Client: The target is wheat alpha-amylase inhibitor 0.28: SGPWSWCNPATGYKVSALTGCRAMVKLQCVGSQVPEAVLRDCCQQLADINNEWCRCGDLSSMLRSVYQELGVREGKEVLPGCRKEVMKLTAASVPEVCKVPIPNPSGDRAGVCYGDWAAYPDV

The starting minibinder is: LSLKEFVRKYFKNPKEQKKSLKQAEELERMIKQSGGSIDELYRMAWRYAFRKGNFRFFQAALRYLQGIDRARR

Predicted complex (target, then binder):
Amino acid sequence: SGPWSWCNPATGYKVSALTGCRAMVKLQCVGSQVPEAVLRDCCQQLADINNEWCRCGDLSSMLRSVYQELGVREGKEVLPGCRKEVMKLTAASVPEVCKVPIPNPSGDRAGVCYGDWAAYPDV
Amino acid sequence: LSLKEFVRKYFKNPKEQKKSLKQAEELERMIKQSGGSIDELYRMAWRYAFRKGNFRFFQAALRYLQGIDRARR
């Protein structure tokens, strides 16, 4: 298995809860203002993931948790004005907003995490 | 509300506001010329903001598009 197997919870990797990012995603989805403290916590939590290769994976796990909590379905609105795509794009913005590096071997201009998540239909 | 109105609400610095109003004119034109689904419009706005390095603009664009999203129902 490759170095990305180190990010798999089945191998004992402790996925970051990214609680600040979770709050940010839900607030942005409903069009609420994100308090500075929430954004700061999200950015700190993402930066605290030492293995940069695990940052997109941990964001996707956080998104799955939000989807499960809210009962998200593809193409459907979970709250007025809040769709899966809004949450996904908000989460994909986090590395750029926070200036936290993510490895980008593909050079994807649409943002590294968003491109990575295209391979995972549940994200 | 128009995308310009959201930009005026979100940007108080005159230079940043002027730049973001110009971006709003361009993006709103792109949105109105598109025949895409609302999810495609969200992605268009995100890619535009990402290319411009202007995350606060994405917040304004998101609020604008959420209004369109609700109106289409």

Consultant: Every structure and outcome here is predicted; nothing rests on measurement.

Client: Would swapping the binder's leucine 62 to threonine disrupt binding?

Consultant: No, predicted binding looks undisturbed. On helix 4, Leu62 rests against target Gln28 and Val86. The smaller threonine only grazes Val86, but binder Gln59 picks up Gln28, perhaps compensating. The starting design remains the incumbent, our best so far.

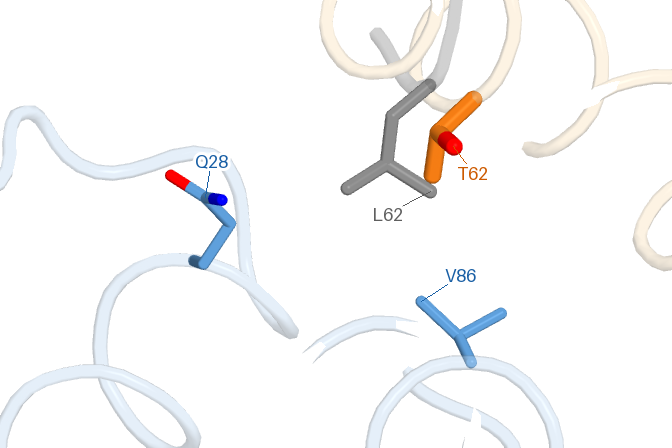
Leucine 62 to threonine, with the old side chain gray, the new one orange, and target Gln28 and Val86 blue. Throughout, dashed lines are the polar contacts of just the one model drawn; the text counts only contacts that most of the models share.

Client: Is binding worse or better with phenylalanine 50 to lysine, phenylalanine 55 to methionine and leucine 62 to isoleucine?

Consultant: Better, by prediction, and all three enter the incumbent. On helix 3, Phe50 simply lies against target Glu96, whereas Lys50 forms a salt bridge with it, despite the target's positive Arg109 nearby. On helix 4, Met55 keeps target Ser93 and Val97 and adds Glu96, while Ile62 retains leucine's partners. Charge pairing plausibly helps, but no single swap can take the credit.

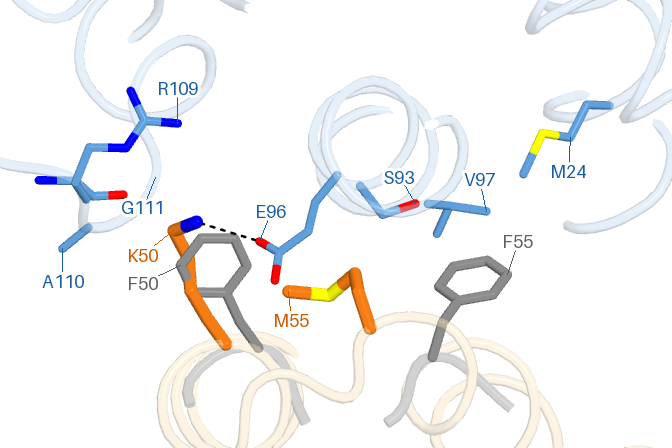
Phenylalanine 50 to lysine and phenylalanine 55 to methionine, with target residues including Ser93, Glu96, Val97 and Arg109.

Client: Does arginine 56 to valine weaken the interaction?

Consultant: Yes, it weakens the modelled interaction, so arginine stays. From helix 4, Arg56 pairs with target Glu36 and leans on Val97. Valine is short and uncharged, losing the salt bridge and scarcely reaching Val97.

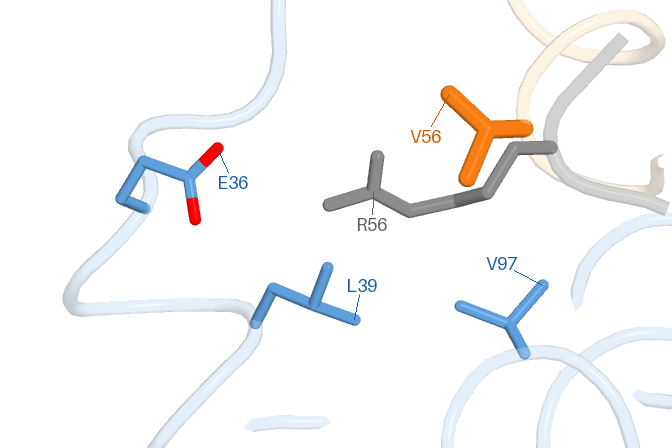
Arginine 56 to valine, with target Glu36, Leu39 and Val97.

Client: Does the arginine 56 to lysine variant lose affinity?

Consultant: No, predicted affinity is preserved, and the incumbent stands. Lysine makes no lasting target contact, so the bridge to Glu36 appears dispensable. Valine's problem may instead be its lack of positive charge or its poorer fit to a helix.

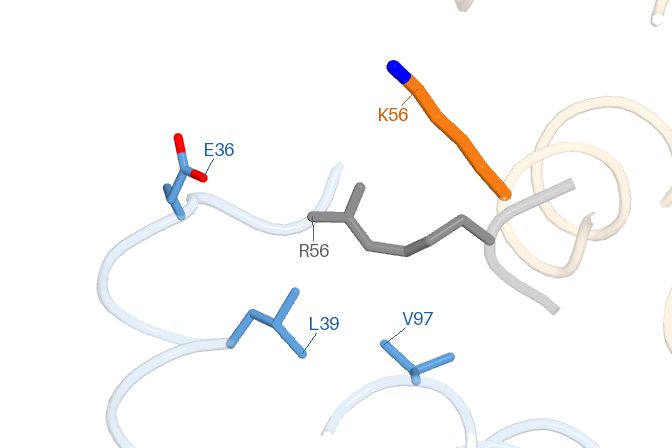
Arginine 56 to lysine, with target Glu36, Leu39 and Val97.

Client: With tyrosine 10 to glutamine, aspartate 39 to glutamine and arginine 73 to tyrosine, does the design bind less or more avidly?

Consultant: About equally avidly, as computed, and none is kept. On helix 1, position 10 loses most of its contact with target Gln33. On helix 3, Gln39 touches target Arg83 without aspartate's salt bridge, and loop residue 73 gives up its bridge to target Glu77. These charge pairs seem replaceable, though new hydrogen bonds elsewhere may mask a cost.

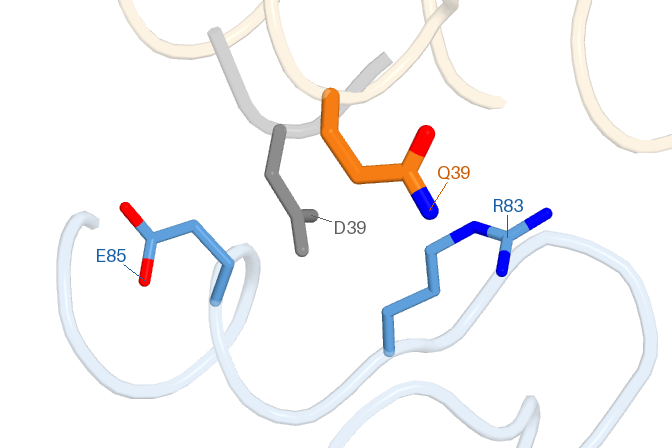
Aspartate 39 to glutamine, with target Arg83 and Glu85.

Client: Would glutamine 66 to methionine disrupt binding?

Consultant: Yes, predicted binding suffers, so glutamine stays. From helix 4, Gln66 hydrogen-bonds to the target backbone at Gln28 and Gly81. Methionine merely rests on target Gly31, suggesting that this backbone needs a polar partner.

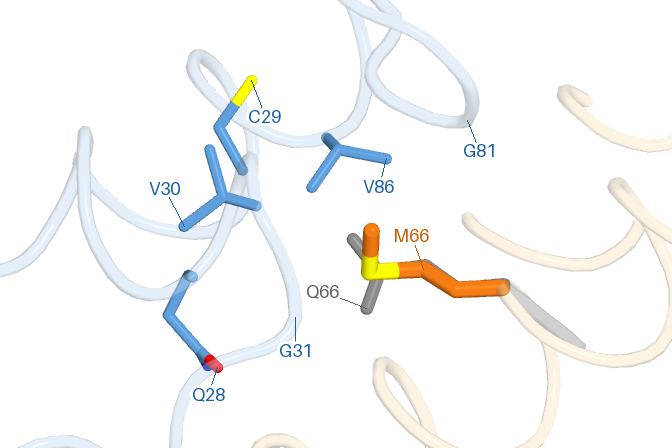
Glutamine 66 to methionine, with target residues including Gln28, Gly31 and Gly81.

Client: Is binding worse or better with methionine 55 to threonine, phenylalanine 58 to glutamate and arginine 70 to asparagine?

Consultant: Worse, in the prediction, so the incumbent holds. All three lie on helix 4, and the binder shifts on the target. Thr55 keeps only target Glu96, Glu58 trades packing against target Leu89 for a hydrogen bond to Ser93, and Asn70 loses arginine's contact with target Pro80. Reduced nonpolar contact is a likely cause, but this step cannot apportion blame.

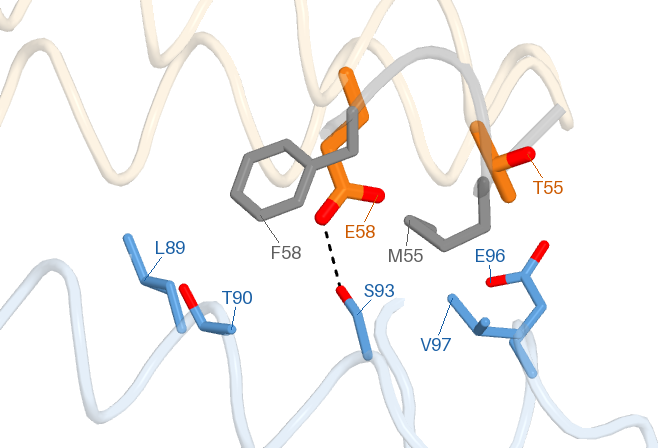
Methionine 55 to threonine and phenylalanine 58 to glutamate, with target residues including Leu89, Ser93 and Glu96.

Client: Does tryptophan 46 to phenylalanine weaken the interaction?

Consultant: No, the modelled interaction tightens, and Phe46 joins the incumbent. On helix 3, tryptophan covers target Leu89, Ala92 and Gly111. Phenylalanine keeps these and adds Ser93, so the smaller ring may sit more snugly against the target helix.

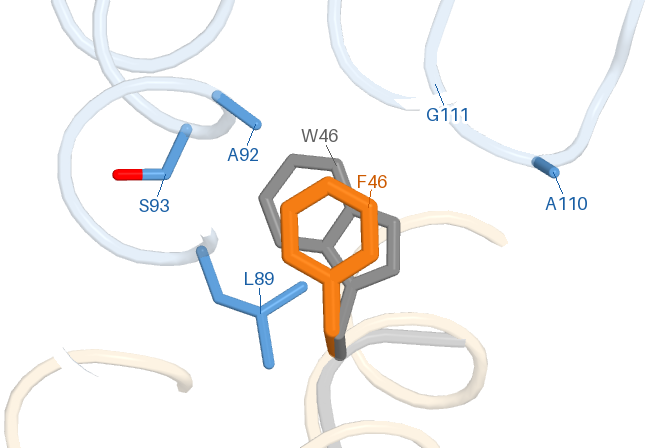
Tryptophan 46 to phenylalanine, with target residues including Leu89, Ala92, Ser93 and Gly111.

Client: Does the aspartate 69 to glutamate variant lose affinity?

Consultant: Yes, predicted affinity falls, and aspartate stays. Either acid on helix 4 sits near the target's negative Glu77, and glutamate gains a salt bridge to target Arg83. However, binder Gln59 and Gln66 lose hydrogen bonds to target Gln28, which may outweigh the gain. The local contacts alone don't explain the result.

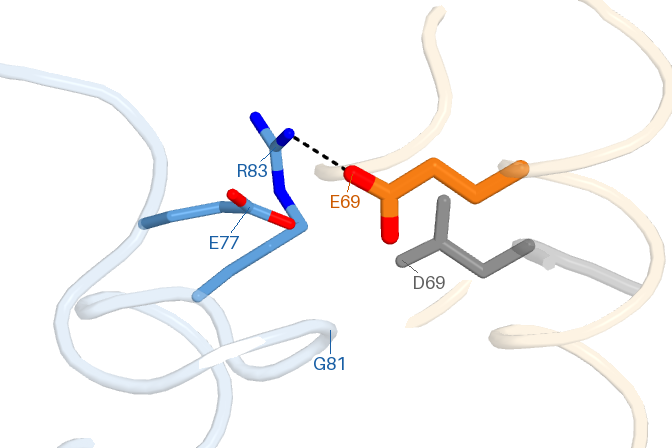
Aspartate 69 to glutamate, with target Glu77, Gly81 and Arg83.

Client: Does the methionine 55 to tyrosine variant bind less or more avidly than the incumbent?

Consultant: Less avidly, by prediction, so methionine remains. Tyrosine hydrogen-bonds to target Glu96 and keeps Val97 but loses Ser93, while binder Lys50 loses its bridge to Glu96. A flexible chain may share this space better than a rigid ring.

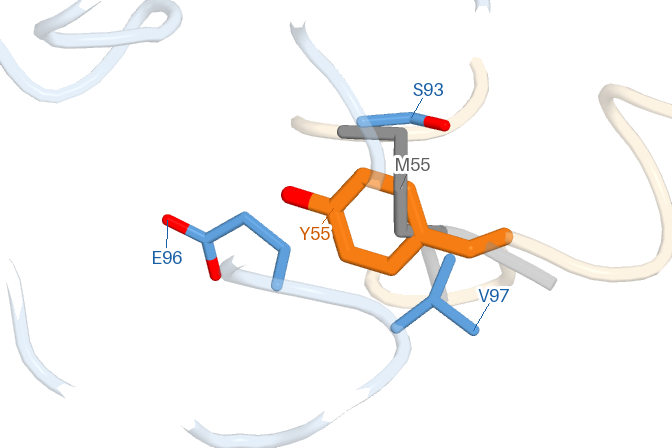
Methionine 55 to tyrosine, with target Ser93, Glu96 and Val97.

Client: Would aspartate 39 to tryptophan disrupt binding?

Consultant: Yes, computed binding is impaired, and the swap is dropped. Tryptophan spreads over target Gly75, Arg83 and Glu85, but Arg83 loses its salt bridge here and its contact with binder Ile38. The earlier variant containing Gln39 tolerates both losses, so bulk is the likelier culprit.

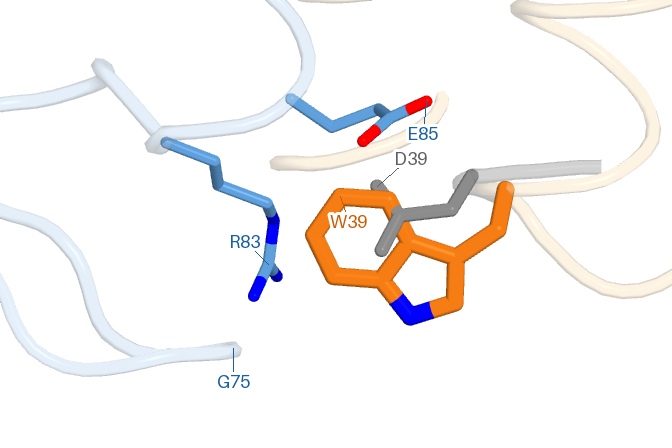
Aspartate 39 to tryptophan, with target Gly75, Arg83 and Glu85.

Client: Is binding worse or better with asparagine 13 to aspartate?

Consultant: Neither; predicted binding is essentially unchanged, and the incumbent stands. This loop position has no persistent target contact with either side chain.

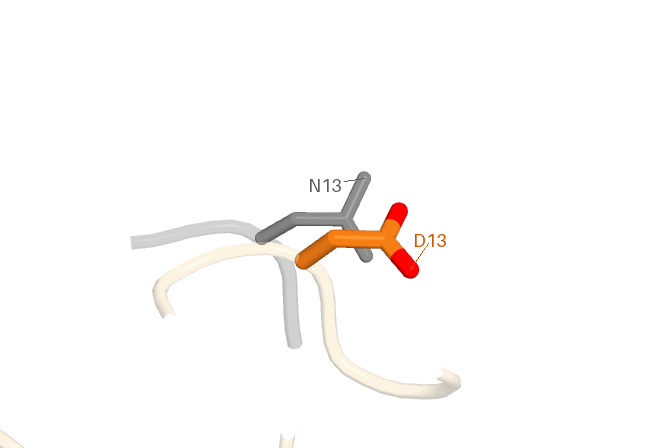
Asparagine 13 to aspartate, with no target residue near enough to draw.

Client: Does arginine 43 to aspartate weaken the interaction?

Consultant: Yes, the predicted interaction weakens, so arginine stays. On helix 3, Arg43 forms a salt bridge with target Glu85 and a hydrogen bond with Tyr114. Aspartate keeps the hydrogen bond but puts a negative charge beside Glu85, probably turning attraction into repulsion.

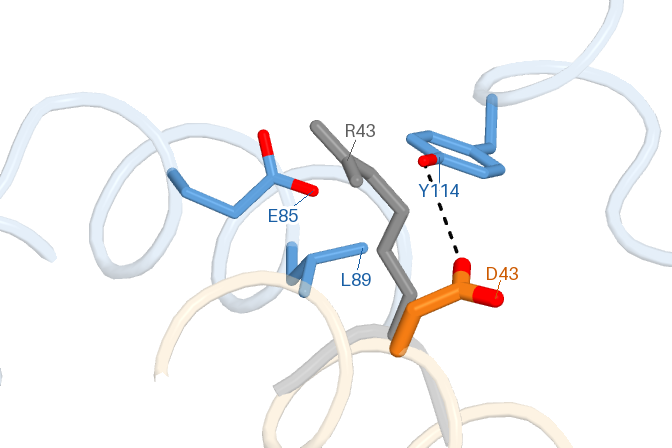
Arginine 43 to aspartate, with target Glu85, Leu89 and Tyr114.

Client: Does the isoleucine 38 to methionine variant lose affinity?

Consultant: No, it gains slightly in predicted affinity and becomes the incumbent. Both side chains reach from helix 3 to lie against target Arg83, so the contacts don't explain this step.

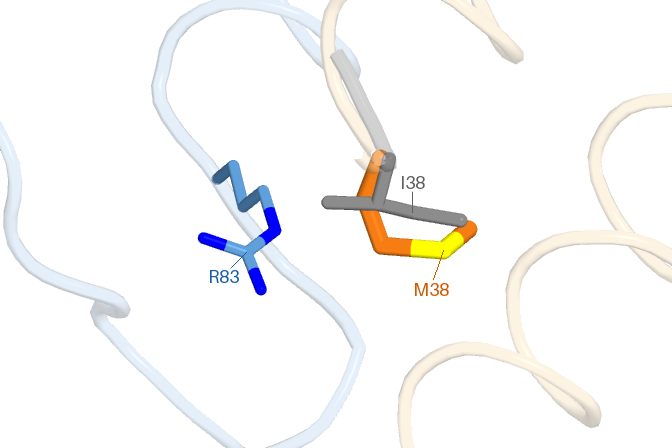
Isoleucine 38 to methionine, with target Arg83.

Client: Which design is best overall?

Consultant: The one carrying Met38, Phe46, Lys50, Met55 and Ile62, predicted to be far better than the start: LSLKEFVRKYFKNPKEQKKSLKQAEELERMIKQSGGSMDELYRMAFRYAKRKGNMRFFQAAIRYLQGIDRARR

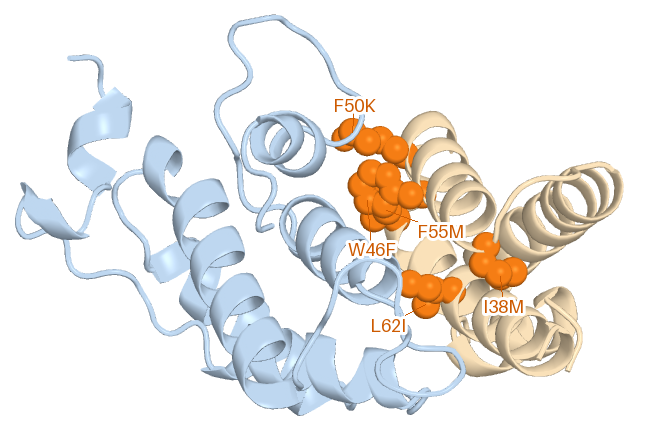
The final complex, with the target pale blue, the binder pale orange and side chains that differ from the start as orange spheres.

Client: What does this target want from a binder?

Consultant: The predictions favor an interface carried by binder helices 3 and 4. For packing, they prefer phenylalanine to tryptophan at 46, against target Leu89 and Ala92, and flexible methionine at 55, against target Ser93 and Val97. Binder Phe58 and Ile62 extend that surface, though their individual worth is untested, and Met38 adds a little.

Around it, they favor binder Arg43 opposite target Glu85, binder Gln66 bonding to the target backbone, a long positive side chain at 56, and probably Lys50 opposite target Glu96. They disfavor tryptophan at 39, aspartate at 43, tyrosine at 55, valine at 56, methionine at 66 and the longer acid at 69.